# Substitutions in a minibinder against a bacterial PqqD family protein

The target was a PqqD family protein from Bacteria.

Target sequence: MTVMAQVEGLDINEVQDGYVVYQPSQDRVHYLNTTAAVIFEYCDGLQSADEIIAQVASAFDVPAERQGEIRQCLDNLVREGLVAPKA

Starting minibinder sequence: MSEEELKEEIAEVIEEELPGYIEAFAEVFKALKSKFDDLNFDTALNEKLSELHRGARGKLLGSGLSEEAKELIEERPQVVLLVFKEIIEELQ

The two are predicted to dock like this:
Amino acid sequence: MTVMAQVEGLDINEVQDGYVVYQPSQDRVHYLNTTAAVIFEYCDGLQSADEIIAQVASAFDVPAERQGEIRQCLDNLVREGLVAPKA
Amino acid sequence: MSEEELKEEIAEVIEEELPGYIEAFAEVFKALKSKFDDLNFDTALNEKLSELHRGARGKLLGSGLSEEAKELIEERPQVVLLVFKEIIEELQ
């Protein structure tokens, strides 16, 4: 079972409408808006991508035809090194 | 000096010397701020944010900031972005 977890070593700073995440090793910053922040928070190392997508879709009343956008956001978080799949 | 006092010093220098960066960050933050209809994590906009952050940090390290404020920026570079966001939130 593959689960999704926040990468270790990130500097995570809560702001009024999301997170500012700093990656020290790449000297890069990311602003995560409210939706991306929720996705990021659900990446607790205990839930699969499908479970996270379902939880976010419920929280924001996302219609089924738009749930692929949640998956795209999660994929981008992985691609940018903020979230990693774990076995 | 407390970290909060140092952030206030940084904000004052930003407002006096870097108003163009305030406008640039505001445009990127506005574009990145999501409603339901904008669920995408935008890699290109976050790359631009990182470029603005590094540019502003360079200007601040070359400014008349106190040595303590420059040390904070060197130890926690993201503080620059956080101060810009605070300034912009006060304008909204």
């Amino acid at each position: 079972m593959t689960v999704m977890a926040q990468v270790e070593g990130l500097d995570i700073n809560e702001v009024q409408d999301g997170y500012v995440v700093y990656q020290p090793s790449q000297d890069r910053v990311h602003y995560l808006n409210t939706t991306a922040a929720v996705i990021f928070e659900y990446c607790d190392g205990l839930q699969s991508a499908d479970e996270i997508i379902a939880q976010v879709a419920s929280a924001f009343d996302v219609p089924a035809e738009r749930q692929g956008e949640i998956r795209q956001c999660l994929d981008n978080l992985v691609r940018e090194g903020l979230v990693a799949p774990k076995a | 000096m407390s970290e909060e006092e140092l952030k206030e010093e940084i904000a004052e220098v930003i407002e006096e010397e870097l108003p163009g960066y305030i406008e640039a960050f505001a445009e990127v933050f506005k574009a990145l701020k999501s409603k339901f209809d904008d669920l995408n994590f935008d890699t290109a906009l976050n790359e631009k944010l990182s470029e603005l952050h590094r540019g502003a940090r360079g200007k601040l390290l070359g400014s008349g900031l106190s040595e303590e404020a420059k040390e904070l920026i060197e130890e926690r570079p993201q503080v620059v972005l956080l101060v810009f966001k605070e300034i912009i939130e006060e304008l909204q």

All structures and binding changes described here were computational predictions, not experimental observations.

## Step 1: F36E

With F36E applied, predicted binding to the target was enhanced. In the binder loop between helices 2 and 3, F36 had only grazed target R66, and E36 made similarly marginal contact with target N33. Binder F29 also lost its packing against target Y31, so the contacts did not explain the gain. A charged side chain may simply have suited this position better than an aromatic ring with little to cover. F36E was carried forward into the parent sequence, the best design so far and the basis for the next comparison.

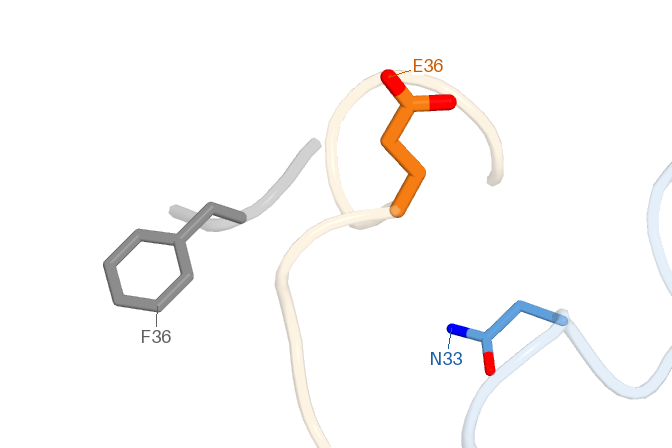
F36E near target N33, with the old binder overlaid on the new pose, the old side chain in gray, the new one in orange and the target residue in blue. In every panel, a dashed line is a polar contact in that particular model; the text goes by what most predictions agree on, which may be fewer bonds.

## Step 2: K85W

The prediction was that K85W left binding essentially unchanged. On binder helix 5, K85 had rested against target V15 and formed a salt bridge with D17. Tryptophan exchanged that bridge for broader packing across target V15, V20 and Y31, which may have compensated. Elsewhere, binder N40 gained contact with target C73, while binder F41 lost its packing with target H30 and L32 and its backbone hydrogen bond to N76. The parent sequence kept K85.

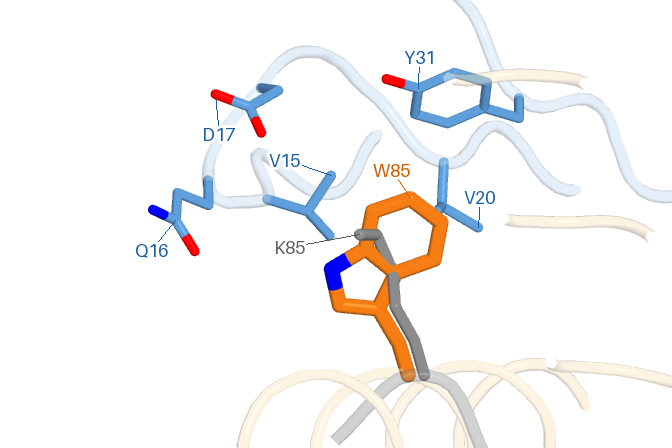
K85W with target V15, D17, V20 and Y31.

## Step 3: N46Y

Under N46Y, the modelled interface became far weaker. On binder helix 3, N46 had lain against target H30 and hydrogen-bonded to the backbone of Y31. The variant could not be placed reliably on the target, so its contacts were unknown. A bulky ring probably could not fit where a small amide had approached the target backbone so closely. The substitution was discarded.

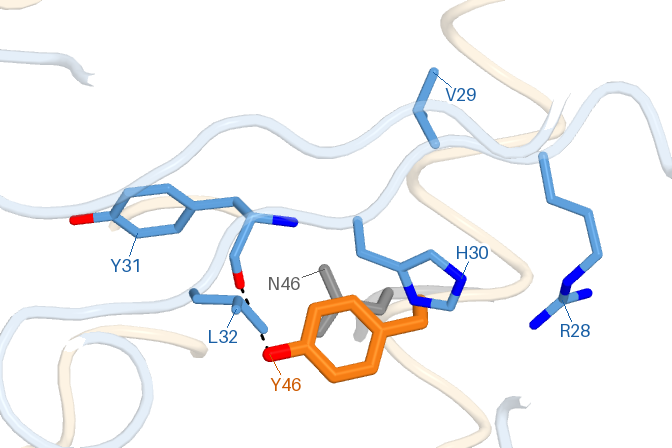
N46Y with target R28, V29, H30, Y31 and L32.

## Step 4: N40F+L82I

With N40F+L82I applied, computed binding was maintained. Binder loop residue N40 gave up its hydrogen bond to target N76, and the phenylalanine only brushed N33 and A36. On helix 5, isoleucine preserved the packing of L82 against target N13 and V20, as might be expected of a similar aliphatic side chain. Binder L32 and L49 lost contact with target Y31 and V29, respectively, and binder D38 approached the like-charged target E69. The contacts did not reveal why these changes were tolerated. Neither substitution was retained.

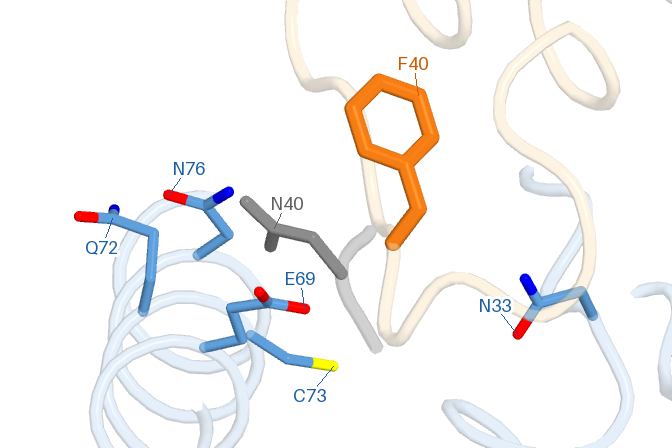
N40F with target N33, E69, Q72, C73 and N76.

## Step 5: N46E+L49Y

N46E+L49Y was predicted to weaken binding severely. These helix 3 residues had met the same target strand, N46 at H30 and the Y31 backbone, and L49 at V29. No dependable bound structure emerged for the variant. Glutamate lacks the hydrogen-bond donor of an amide, and tyrosine needs more room than leucine, so either or both could have disrupted the fit. The parent sequence was unchanged.

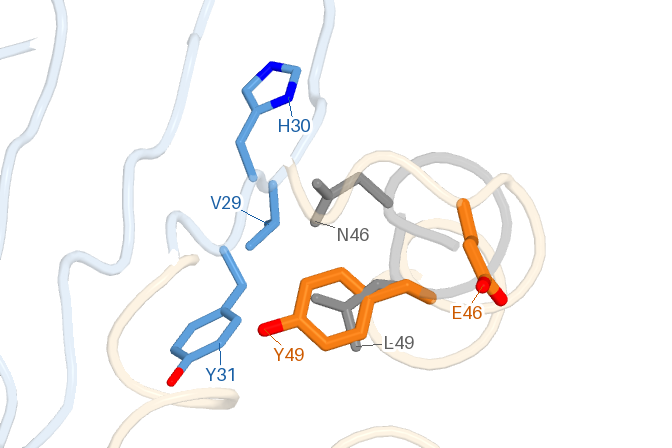
N46E+L49Y with target V29, H30 and Y31.

## Step 6: K85G

Under K85G, the predicted interface became weaker. Removing the side chain eliminated both the packing against target V15 and the salt bridge to D17, leaving no persistent contact. Binder K35 gained a backbone hydrogen bond to target N33, and binder E89 no longer sat near the like-charged target D17, but these changes did not make up the loss. Unlike tryptophan, glycine apparently offered nothing in exchange for the lysine contacts, and it may also have destabilized helix 5. K85 was retained.

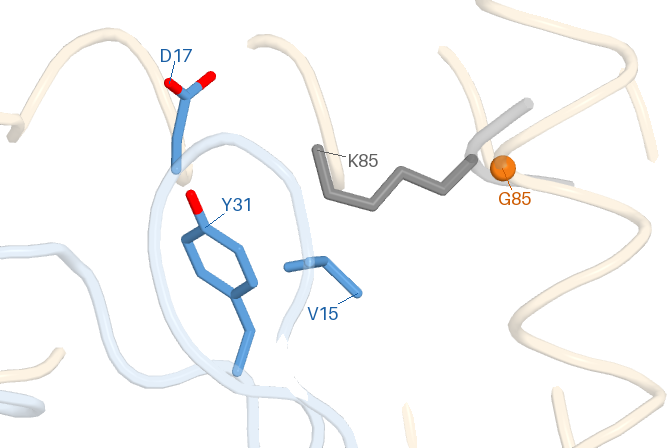
K85G with target V15, D17 and Y31.

## Step 7: L81E

With L81E applied, modelled binding was reduced. From binder helix 5, L81 had spanned target V20 and V29, whereas glutamate touched only V29. These valines formed a nonpolar patch on the target strands, where a carboxylate would probably shed water without finding a polar partner. The substitution was not carried forward.

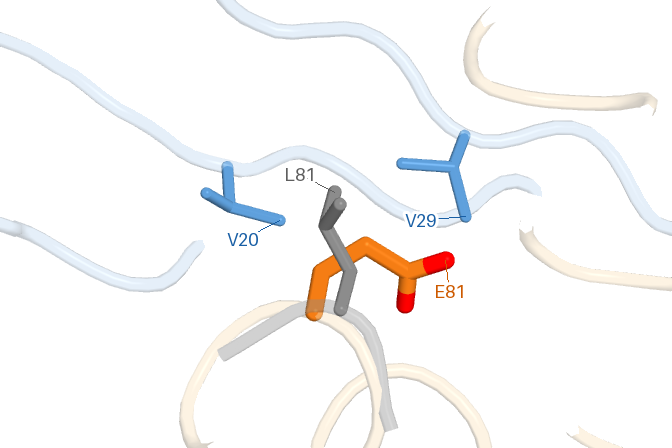
L81E with target V20 and V29.

## Step 8: R54K

R54K was expected to leave binding about the same. On binder helix 3, R54 had packed against target D27 and hydrogen-bonded to its backbone. Lysine kept the packing but lost the bond, suggesting that a long, positively charged side chain beside this aspartate was sufficient. The parent sequence kept R54.

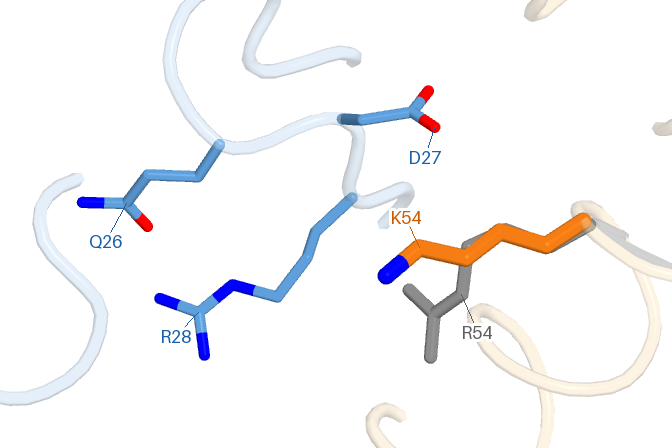
R54K with target Q26, D27 and R28.

## Step 9: L39T

Under L39T, the computed interface became neither stronger nor weaker. Binder loop residue L39 had nestled among target T35, V62, R66 and E69, while the smaller, more polar threonine made no lasting contact. The leucine therefore seemed to contribute less than its packing suggested. The substitution was not adopted.

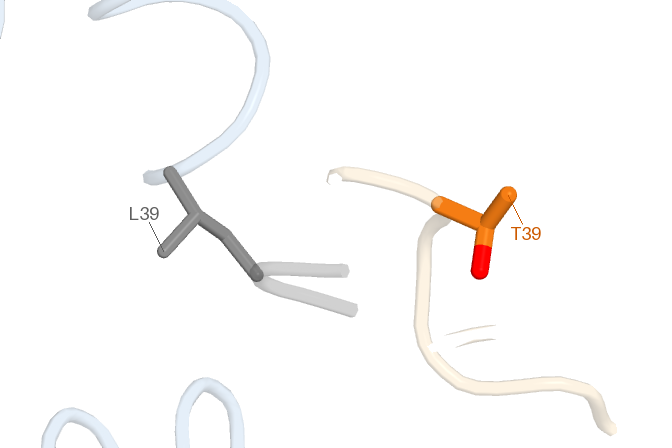
L39T with the old binder overlaid on the new pose and no target residue near enough to be drawn.

## Step 10: L39V+R54W

With L39V+R54W applied, predicted binding was greatly reduced. In the parent sequence, L39 had contacted target T35, V62, R66 and E69, and R54 had engaged target D27. The placement of the variant was too uncertain to assign new contacts. Because position 39 had tolerated threonine, the bulky, uncharged tryptophan at position 54 was the likelier cause, although neither substitution was tested alone. Both were discarded.

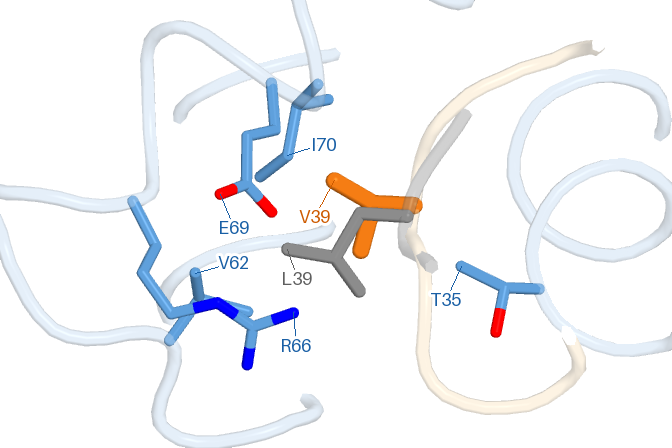
L39V with target T35, V62, R66, E69 and I70.

## Step 11: N46Q

The prediction was that N46Q left binding unchanged. Glutamine reproduced both the packing against target H30 and the hydrogen bond to the Y31 backbone. Binder F29 and K33 gained contact with target Y31, while binder D37 and L39 lost their contacts with target R66. Together with steps 3 and 5, this suggested that position 46 suited a neutral amide and could accommodate a little extra length. The parent sequence kept N46.

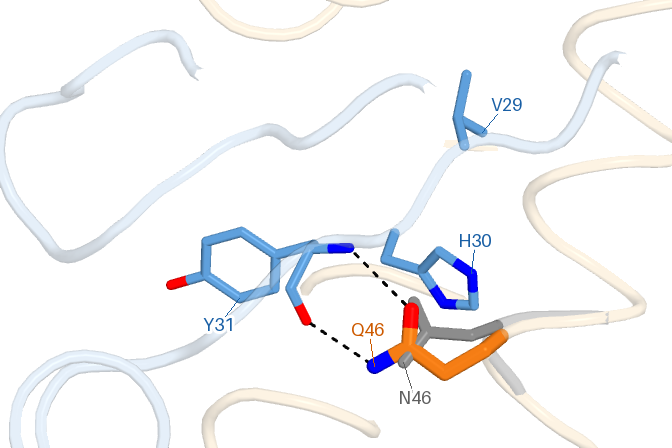
N46Q with target V29, H30 and Y31.

## Step 12: D38T+L39F

Under D38T+L39F, the modelled interface remained about as strong. Binder D38 had only skimmed target N33, T35 and R66, whereas T38 formed a backbone hydrogen bond to T35. Phenylalanine at position 39 kept the leucine's contacts with target T35, V62 and E69, lost R66, and reached I39, V56, F60 and I70. This additional hydrophobic packing brought no evident benefit, and the pair was not retained.

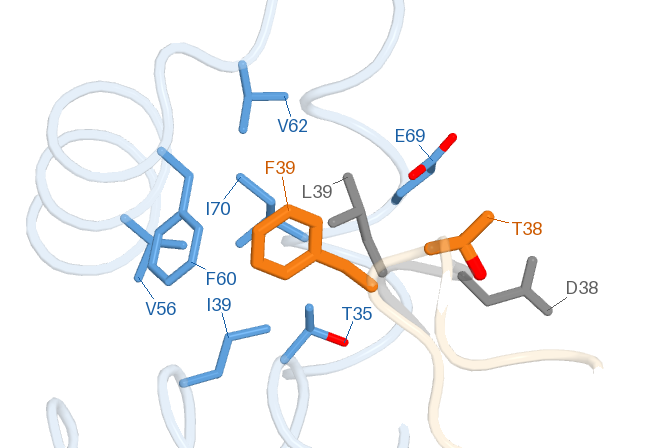
D38T+L39F with target T35, I39, V56, F60, V62, E69 and I70.

## Step 13: L39K

With L39K applied, expected binding was maintained. Lysine abandoned the leucine's packing against target T35, V62, R66 and E69 and made only glancing contact with E69 and C73. Binder F29 and K33 meanwhile gained packing against target Y31. Tolerance of a charged residue reinforced the inference that position 39 was permissive. The parent sequence stayed as it was.

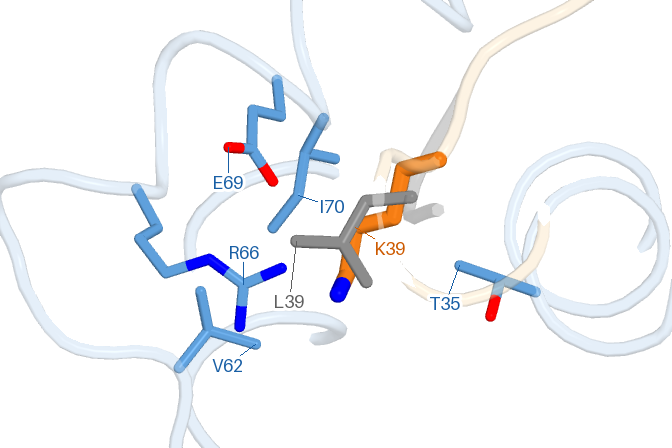
L39K with target T35, V62, R66, E69 and I70.

## Step 14: H53Y

H53Y was predicted to weaken binding. On binder helix 3, H53 had contacted only target V29. Tyrosine added packing against target Y22 and D27, along with a hydrogen bond to D27. Elsewhere, binder K35 gained a backbone hydrogen bond to target N33, and binder D38 moved near the like-charged target E69. The mostly favorable-looking contacts did not explain the decline, though that repulsion or the cost of accommodating the hydroxyl may have contributed. The substitution was discarded.

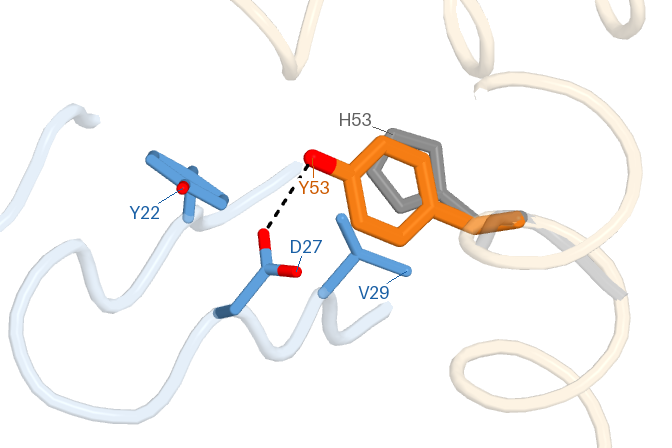
H53Y with target Y22, D27 and V29.

## Step 15: F41Y+H53F

Under F41Y+H53F, the predicted interface became stronger. In the binder loop, Y41 preserved the ring's packing against target L32, N76, L77 and E80, lost contact with target L82, and hydrogen-bonded to H30, against which F41 had only packed. F53 covered target Y22 as well as V29, without the D27 contacts that tyrosine had made. Binder T43 lost contact with target E80.

The gain may have come from the new hydrogen bond, from a nonpolar ring over target Y22 and V29, or from both, since neither substitution was tested alone. Both entered the parent sequence alongside F36E.

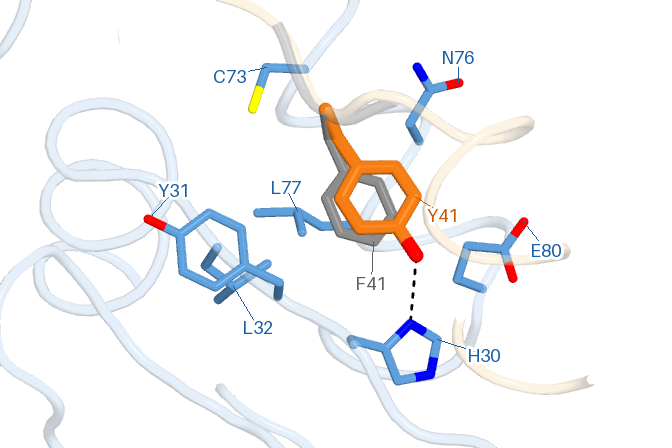
F41Y with target H30, L32, N76, L77 and E80.

## Step 16: L49W+Q78I

With L49W+Q78I applied, computed binding was reduced. On helix 3, W49 added target V20 to the leucine's contact with V29. On helix 5, I78 kept the glutamine's contact with target Y22 but exchanged D11 for V20 and V29. Binder E36 gained a backbone hydrogen bond to target N33, and binder R76 a salt bridge to target D11. Binder Y41 traded packing with target L77 for H30, and binder L82 lost target V20. The two new side chains may have crowded an already covered valine patch. Neither was retained.

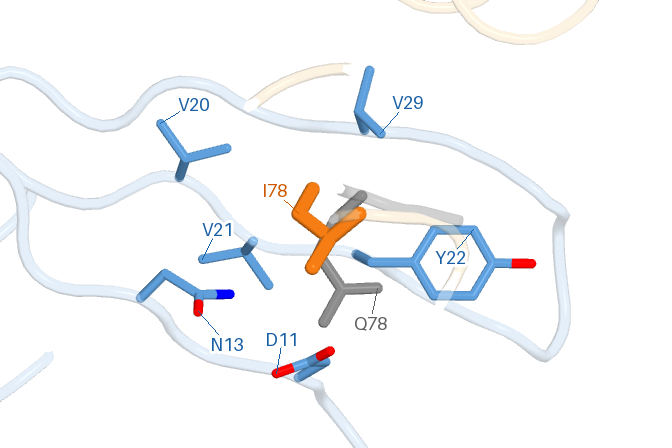
Q78I with target D11, N13, V20, Y22 and V29.

## Step 17: L32F

L32F was predicted to strengthen binding. At this position on binder helix 2, both leucine and phenylalanine lay against target Y31, so no new partner accounted for the gain. An aromatic ring plausibly offered the tyrosine a broader, better-matched surface than the branched aliphatic side chain had. L32F was added to the parent sequence.

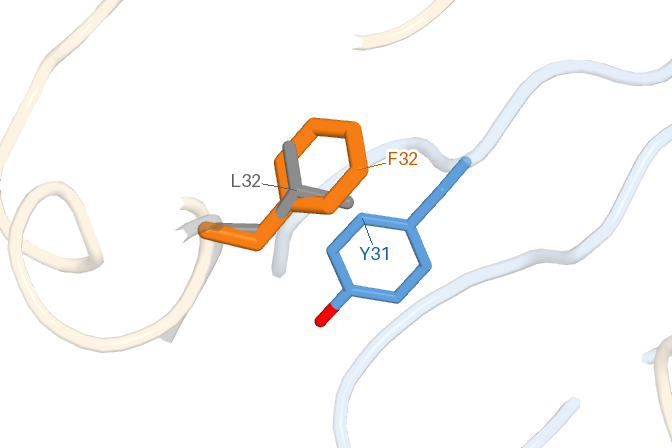
Binder L32F with target Y31.

## Step 18: D37E

Under D37E, the modelled interface became neither stronger nor weaker. Both versions of this binder loop residue hydrogen-bonded to target R66 through their backbone. Lengthening the side chain while preserving its charge presumably mattered little to such a contact. The parent sequence kept D37.

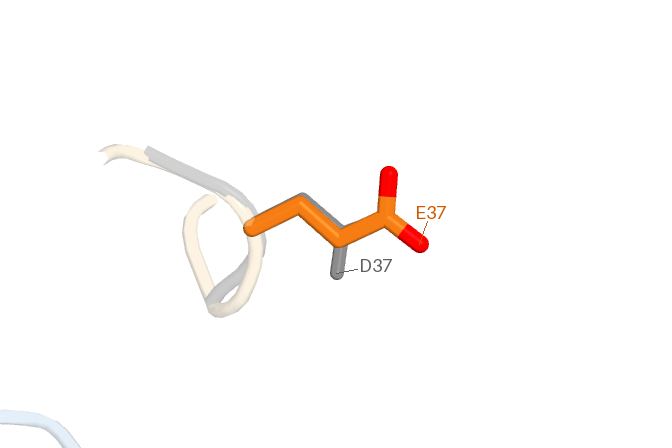
D37E, with no target residue near enough to be drawn.

## Step 19: L39F

With L39F applied, predicted binding was maintained. Phenylalanine kept the leucine's contacts with target T35, V62, E69 and I70, lost R66, and again reached I39, V56 and F60. Binder D38 gained a backbone hydrogen bond to target T35, but binder N40 lost its packing against target Q72 and C73 and its hydrogen bond to the C73 backbone. Gains in one part of the loop may have been offset in another. The substitution was not adopted.

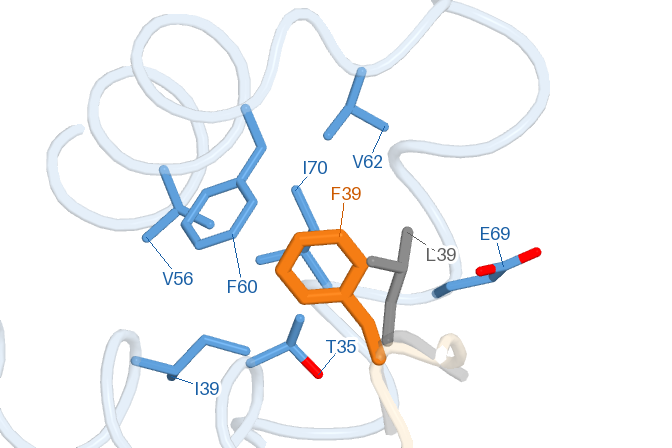
L39F with target T35, I39, V56, F60, V62, E69 and I70.

## L32F+F36E+F41Y+H53F

The best design overall was that of step 17, which combined L32F+F36E+F41Y+H53F. Its predicted binding was far better than that of the starting sequence, and its interface was modelled with confidence.

Final sequence: MSEEELKEEIAEVIEEELPGYIEAFAEVFKAFKSKEDDLNYDTALNEKLSELFRGARGKLLGSGLSEEAKELIEERPQVVLLVFKEIIEELQ

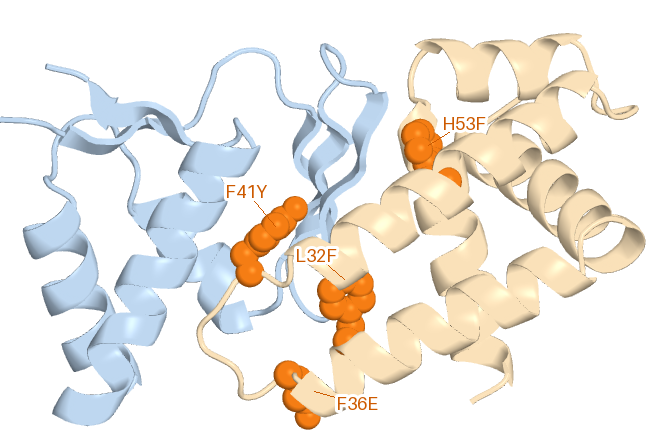
The whole final complex, with the target in pale blue, the binder in pale orange and the side chains of L32F+F36E+F41Y+H53F as orange spheres.

The predictions favored a binder that covered the target strands with nonpolar side chains and hydrogen-bonded to their backbone. Binder L49, F53 and L81 covered the patch formed by target V20, Y22 and V29, and phenylalanine was preferred to leucine at binder position 32, against target Y31. Position 46 suited a neutral amide, either asparagine or glutamine, that could bond to the Y31 backbone. Tyrosine at position 41, set between target H30 and the helix bearing N76, L77 and E80, was favored jointly with F53.

Around this core, the predictions supported arginine or lysine at binder position 54 beside target D27, and a substantial side chain, lysine or tryptophan, at position 85. Glutamate was preferred to phenylalanine at position 36, for reasons the contacts left open. Position 39 accepted threonine, lysine or phenylalanine without benefit.

The predictions disfavored a negative charge at binder position 81, glycine at 85, and tyrosine at 53 or especially at 46. They also disfavored the pairs that placed large aromatic residues at 49 or 54, although those effects were not isolated. Additional contacts alone were a poor guide to predicted binding, which appeared to depend more on matching the size and polarity of each side chain to its site.